Editing a minibinder against a GNAT family N-acetyltransferase

The target is a GNAT family N-acetyltransferase from Pseudonocardiaceae.

Target sequence: MTELYIRSACSADLEPFAAAFGDHRYFTDRLTRQKNGRGVLFLAWLDYSLAGNVYLWLEEAEERPIREQLPGVALLTHLQVRDELRNRGVGQALVAAVERRLVEAGRDRVALAVLTDNHDAARLYDRLDYRDWGHGEVICYAQRRLPGGGILEEPERCHVLTKDLAKPSAPPPRTESSVVGVSRQG

Starting binder: MKIPESLAEMEASIRSMEGYLEFLREQIANGDSDNAPEVRELLRRPQGAYKRLLRKYKEAEAESRQ

A model of the two together, with the target as the first chain:
């Protein structure tokens, strides 16, 4: 039976995920930010394999147009699924974990940036009811690893997509029943 | 003789899950999270996943020796 398991990261996940996805600096940075309350790193396993990750960015957006048009918006960033495990629901489940965490925190919207030529990601987000923000493309800086080991940041064009998250149909949000869990997702 | 790649991946997952269970137990012991039933119930799912992974790992290890 196929088992898909998702949870937020802890420090013990650093070495396994850095080795599997090849970016120790990235995971170190995101776990440090998470420890300081600045975001949440979500991890996925599929049938015992390290299958994917996504980072919920809760700080100010790095892209100026996003800061200006969507002040304070939470960002879904760096959705990553291992190539051999694609098309098995891992990406959709990671997005759902981000959305669920935001709803539990009383947030009513999430945004993301997707490269204009990444049509597979765009189709996923369209199926999940993400819509273009209506303010045009933005420039994102994508890191590219050079053959000699250096890092080059290149400007890339991105669509910005948003999704309104579930709201109560009538009364104000319920008073918090504080479920302060060790895991912040279901 | 080298460890098959699938066993190495299972070992990495085992280390992650052991570390996560240790982290959760420390949170409960330190009182950093409420000792509400919801917190204790959340331990059951990762414990179950860990036991299933260990069983699958031992099966794969035994088969690799044949």
């Amino acid at each position: 039976m196929t088992e898909l398991y998702i949870r937020s990261a802890c420090s013990a996940d650093l070495e396994p995920f850095a080795a599997a996805f090849g970016d120790h600096r990235y995971f170190t940075d995101r776990l440090t930010r998470q420890k300081n309350g600045r975001g949440v790193l979500f991890l996925a396993w599929l049938d015992y394999s390290l299958a994917g990750n996504v980072y919920l960015w809760l700080e100010e957006a790095e892209e100026r147009p996003i800061r200006e048009q969507l002040p304070g918006v939470a960002l879904l960033t760096h959705l990553q699924v291992r190539d051999e495990l694609r098309n098995r629901g891992v990406g959709q489940a990671l997005v759902a974990a981000v959305e669920r965490r935001l709803v539990e925190a009383g947030r009513d919207r999430v945004a993301l940036a997707v490269l204009t030529d990444n049509h597979d990601a765009a189709r996923l987000y369209d199926r999940l009811d993400y819509r273009d923000w209506g303010h045009g493309e933005v420039i994102c800086y994508a890191q590219r690893r050079l053959p000699g080991g250096g890092i080059l940041e290149e400007p890339e064009r991105c669509h910005v997509l948003t999704k309104d998250l579930a709201k109560p149909s009538a009364p104000p949000p319920r008073t918090e029943s504080s479920v302060v869990g060790v895991s912040r997702q279901g | 003789m080298k460890i098959p790649e699938s066993l190495a991946e299972m070992e990495a997952s085992i280390r992650s899950m052991e570390g996560y269970l240790e982290f959760l137990r420390e949170q409960i012991a330190n009182g950093d999270s409420d000792n509400a039933p919801e917190v204790r119930e959340l331990l059951r799912r990762p414990q179950g996943a860990y036991k299933r992974l260990l069983r699958k790992y031992k099966e794969a290890e035994a088969e690799s020796r044949q």

All structures and outcomes here are computed rather than measured, with each edit judged by how its predicted interface scores.

Problem: Round 1 makes the binder edits A12→L and S13→A in helix 1, and A36→E in helix 2. How does it compare with the starting design?

Solution: The two are about level by the score, so the start remains the incumbent, the best design so far. Alanine gives up S13's hydrogen bonds to target W45 and the Y48 backbone. L12 settles against target P16, A19, A20 and L50, and binder S16 also meets target P16, perhaps offsetting that loss. Position 36 stays clear of the target.

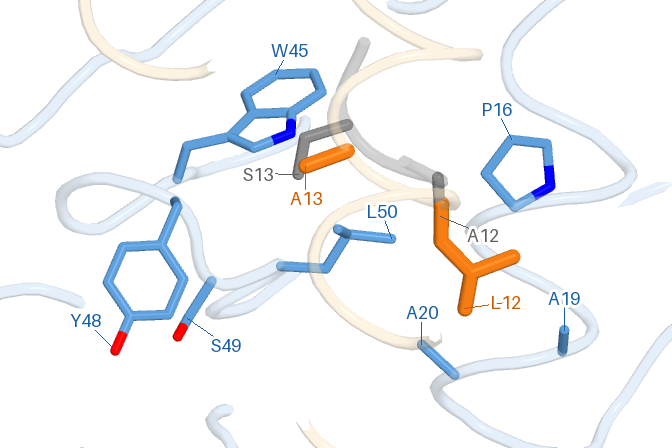
A12→L and S13→A near target P16, W45, Y48 and L50, with old side chains gray, new ones orange and target residues blue. In every panel, a dashed line is a polar contact in that particular model; some don't hold up in repeat predictions, and the text doesn't count them.

Problem: What does A49→V, in binder helix 2, do in round 2?

Solution: It is far superior by the score and becomes the incumbent. Alanine had no stable contact, whereas valine rests against Y5 on a target strand, and the pose shifts. The larger nonpolar side chain probably fills space beside the ring.

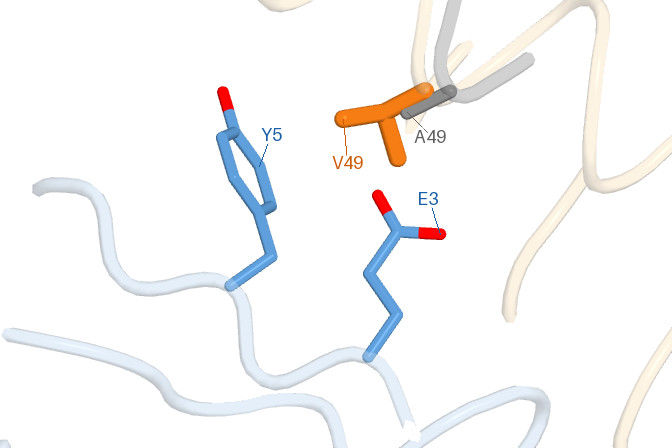
A49→V with target E3 and Y5.

Problem: Round 3 pairs S13→A with L42→Y in helix 2. How does it fare?

Solution: By the score it is far inferior, and no reliable binding pose is predicted. Alanine lacks the hydroxyl that bonded to target W45 and Y48, while L42 had no lasting contact to lose. Either edit could be responsible.

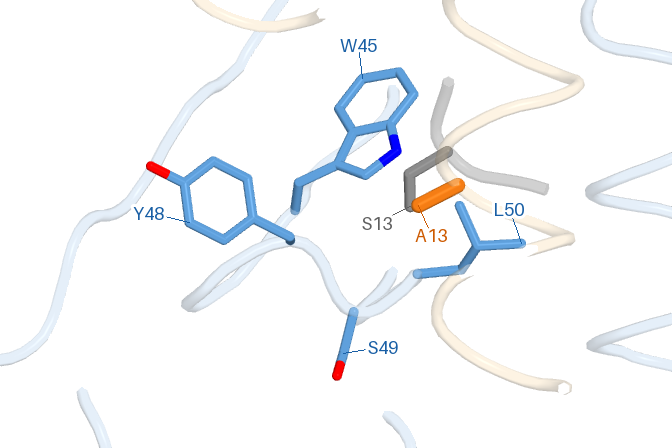
S13→A with target W45, Y48, S49 and L50.

Problem: What happens when round 4 combines S6→I, in helix 1, with L42→Y?

Solution: The variant is far inferior by the score, with no dependable placement on the target. S6 only grazed target Y48 and L42 lay outside the interface, so the contacts do not explain this.

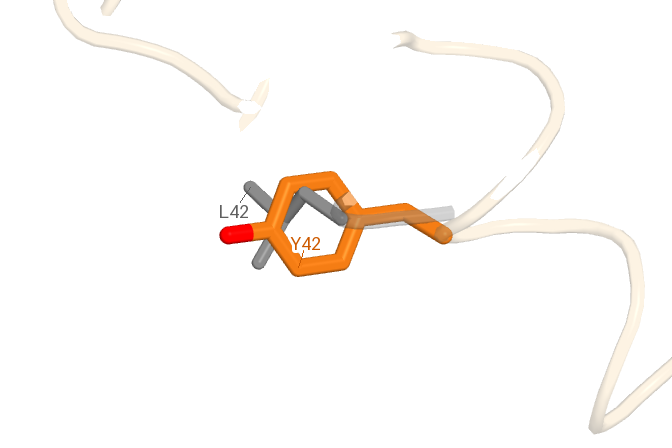
L42→Y laid onto the earlier pose, with no target residue near enough to draw.

Problem: Round 5 tries S13→A with R45→V in helix 2. Where does it rank?

Solution: The score rates it inferior. Valine retains arginine's contact with target Y5, but position 13 loses its hydrogen bonds, a plausible cause. Target Y48 also changes partners, losing binder M10 while gaining V49 and a hydrogen bond from R52.

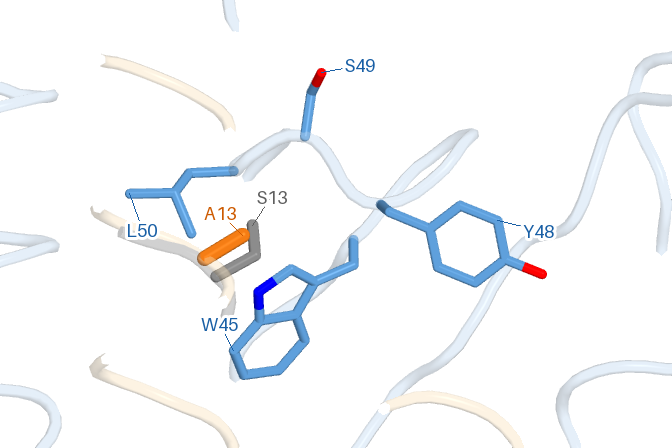
S13→A beside target W45, Y48, S49 and L50.

Problem: What comes of F23→E in helix 1 and K56→Y in helix 2, in round 6?

Solution: The pair is superior by the score, and both edits are carried forward. Glutamate keeps phenylalanine's contact with target C10 and adds a hydrogen bond to target S11, which may account for some of the gain. Lysine only brushed target Y48, and tyrosine sits just as lightly against D47 and Y48.

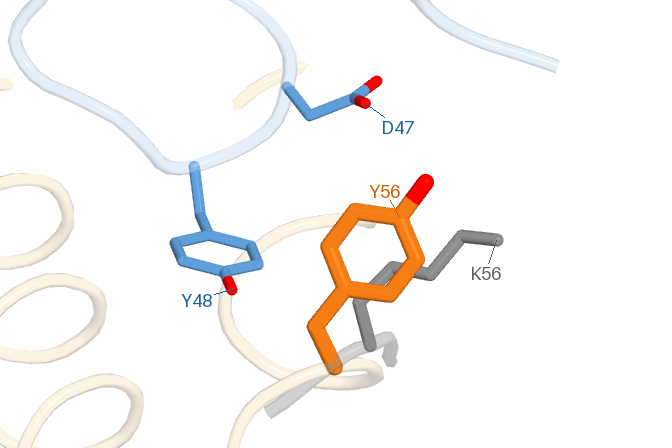
K56→Y with target D47 and Y48.

Problem: Round 7 applies S6→I, L42→Y and, in helix 2, P46→A. How do they compare with the incumbent?

Solution: Together they are superior by the score and give the new incumbent. I6 lies against target Y48, as serine did in the preceding incumbent. Position 42 remains off the interface, position 46 still skims target Y5, and binder R45 loses both Y5 and a hydrogen bond to the target's L4 backbone. These contacts leave the gain unexplained. Removing proline may steady the helix, and the contrast with round 4 suggests that context matters for the other two edits.

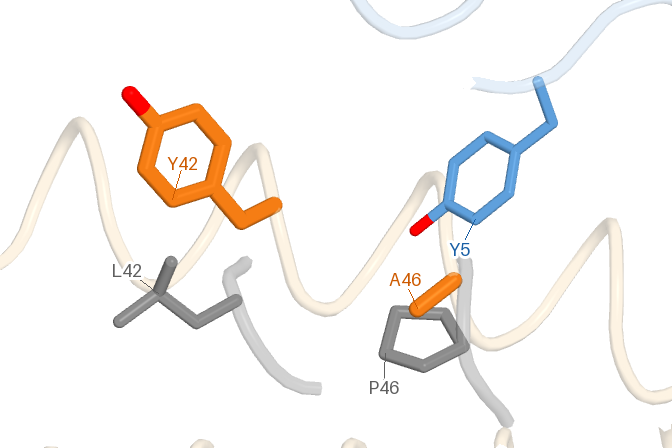
L42→Y and P46→A with target Y5.

Problem: How does round 8 turn out, with A12→L, S16→G and, in helix 2, E38→I?

Solution: It proves far inferior by the score, yielding no trustworthy pose. Binder S16 had hydrogen-bonded to target D13, bonded through its backbone to R7 and leaned on W45. Glycine removes the side chain and tends to loosen helices, making it a likely but unproven culprit. Binder A12 had only slight contact, and E38 nothing steady.

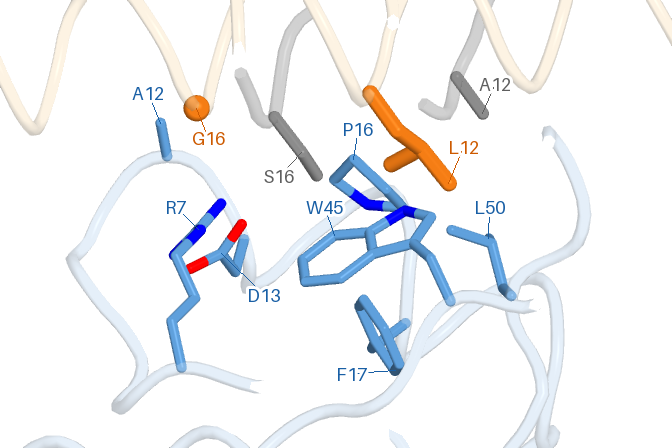
S16→G and A12→L laid onto the earlier pose, near target R7, D13, P16, W45 and L50.

Problem: Round 9 makes the single edit E9→Y in helix 1. What follows?

Solution: Tyrosine is far inferior by the score. Glutamate formed a salt bridge with target R82, hydrogen-bonded to the L50 backbone and pressed against S49, whereas the ring hardly reaches any of them. Binder I6 also loses target Y48, and S16 its backbone bond to target R7. The negative charge seems to anchor this end of the helix.

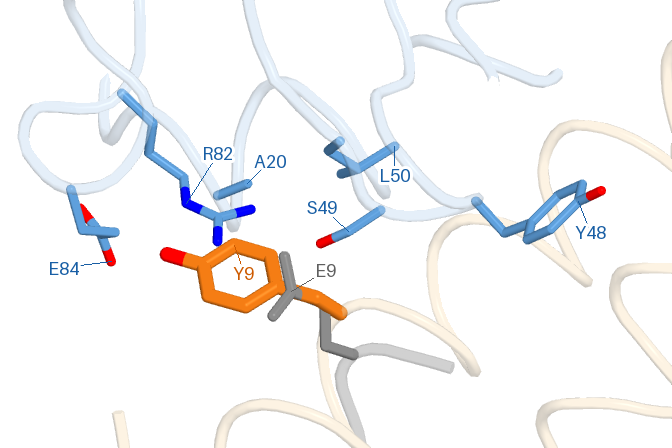
E9→Y with target Y48, S49, L50 and R82.

Problem: What is the effect of E23→K in round 10?

Solution: The score finds it far inferior. Glutamate's contact with target C10 and hydrogen bond to S11 disappear, and in a different pose lysine merely brushes target A12. Since uncharged phenylalanine also sat against C10, the long, positive side chain may be a poor match here.

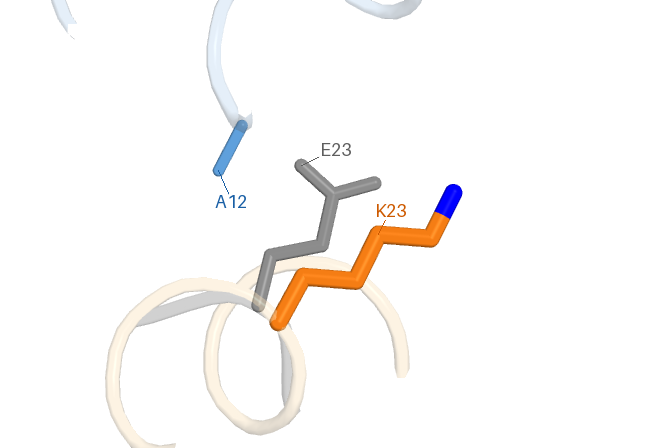
E23→K near target A12, with the old binder laid onto the new pose.

Problem: Round 11 tries Y56→K. How does it do?

Solution: The result is far inferior by the score, and the prediction finds no convincing pose. In the incumbent, Y56 has come to rest on target Y48, and ring against ring probably holds better than a flexible lysine. Earlier designs did dock with K56, so this dependence appears specific to the present design.

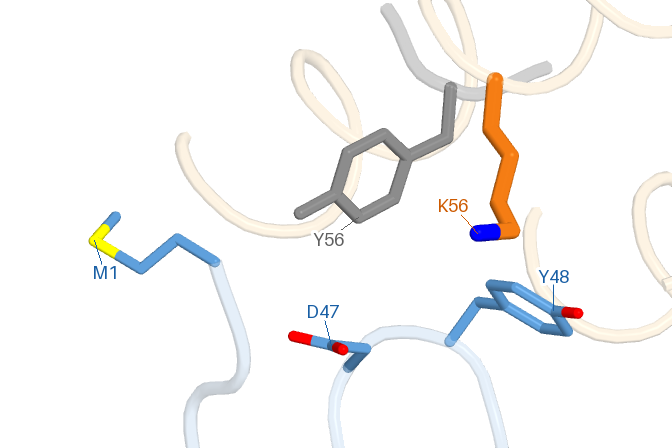
Y56→K laid onto the earlier pose, with target M1, D47 and Y48.

Problem: What does round 12 show for S13→A with E38→I?

Solution: This pair is far inferior by the score and lacks a reliable pose. E38 had no regular target partner, so suspicion falls on removing the hydroxyl that bonds to target W45 and Y48, though the edits are not separated.

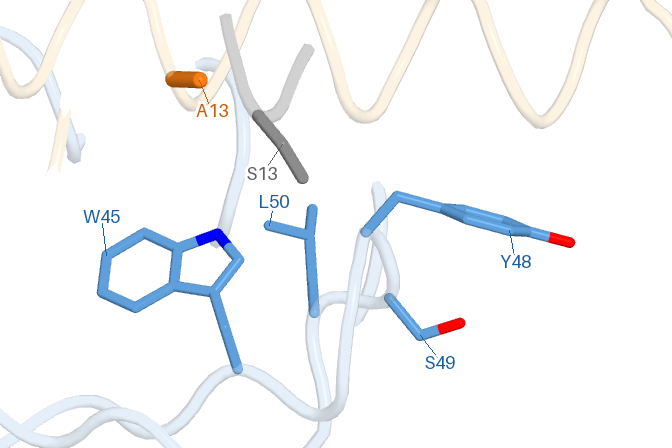
S13→A laid onto the earlier pose, with target W45, Y48, S49 and L50.

Problem: Round 13 combines A12→L and S13→A. How do they fare on this incumbent?

Solution: They come out far inferior by the score, with the binder's position uncertain. Binder A12 lightly touched target P16 and L50, and S13 supplied its hydrogen bonds. Any compensation leucine offered in round 1 apparently does not carry over.

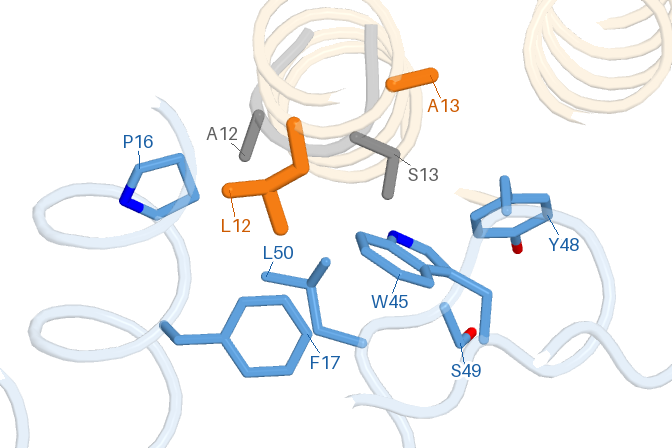
S13→A and A12→L laid onto the earlier pose, near target P16, W45, Y48 and L50.

Problem: What do I6→P and S13→Y produce in round 14?

Solution: A design far inferior by the score, without a credible pose. Proline replaces a side chain that lay on target Y48 and may distort helix 1. Tyrosine has a hydroxyl but is probably too bulky to reproduce serine's bonds to target W45 and Y48. Either could do the damage.

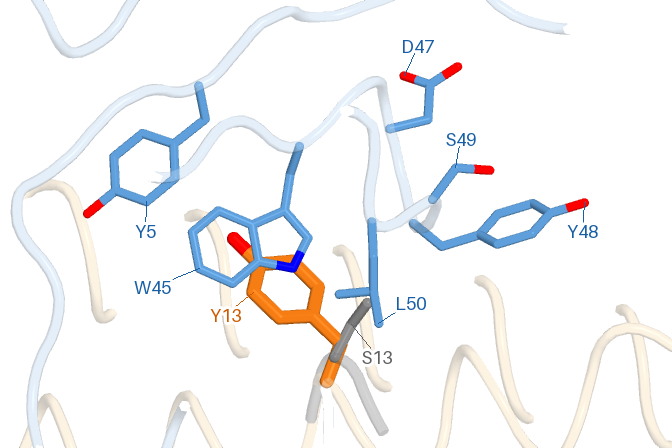
S13→Y laid onto the earlier pose, near target Y5, W45, Y48 and L50.

Problem: Round 15 introduces E9→Q, S16→N and E23→Q. What is the outcome?

Solution: The amides are far inferior by the score, and no firm pose emerges. Q9 cannot form a salt bridge with target R82, N16 is larger than the serine fitted against target D13 and W45, and Q23 may accept a weaker hydrogen bond from target S11. Their individual effects are unknown.

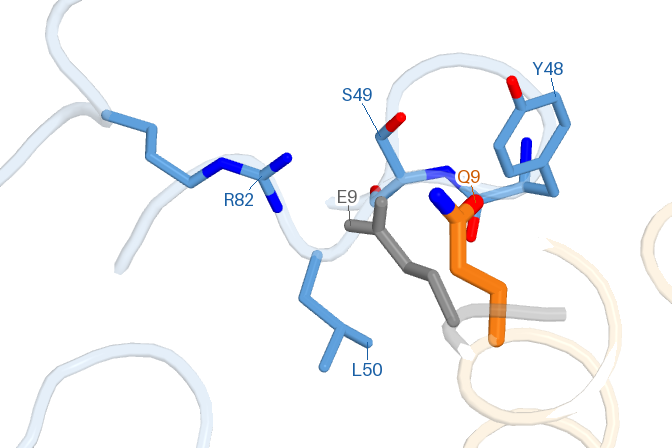
E9→Q laid onto the earlier pose, with target Y48, S49, L50 and R82.

The best design is the incumbent from round 7, carrying S6→I, F23→E, L42→Y, P46→A, A49→V and K56→Y. It is far superior to the start by the score, and its interface is predicted with confidence.

Final binder: MKIPEILAEMEASIRSMEGYLEELREQIANGDSDNAPEVREYLRRAQGVYKRLLRYYKEAEAESRQ

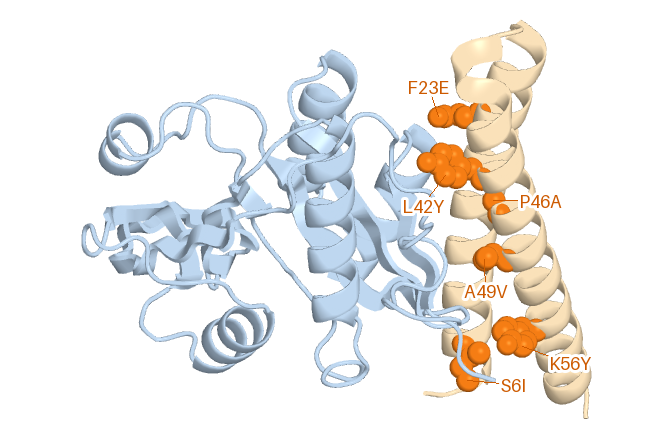
The whole final complex, with the target pale blue, the binder pale orange and changed side chains as orange spheres.

The predictions favor a binder that covers the target's exposed tyrosines with nonpolar or aromatic side chains: M17 and V49 on target Y5, and I6, M10, L53 and Y56 on target Y48. Binder Y20 adds cover over target R7 and C10. Around these, they favor glutamate at 9 for target R82, glutamate at 23 for target C10 and S11, and arginine at 52 for target E3. Small hydroxyl side chains appear to suit 13 and 16, bonding to target W45 and Y48 and to target D13, respectively.

The clearest edits to avoid, each tested alone, are tyrosine at 9 and lysine at 23 or 56. Replacing S13 or S16 also looks risky, although those edits always came with others and never in a design that improved on the incumbent.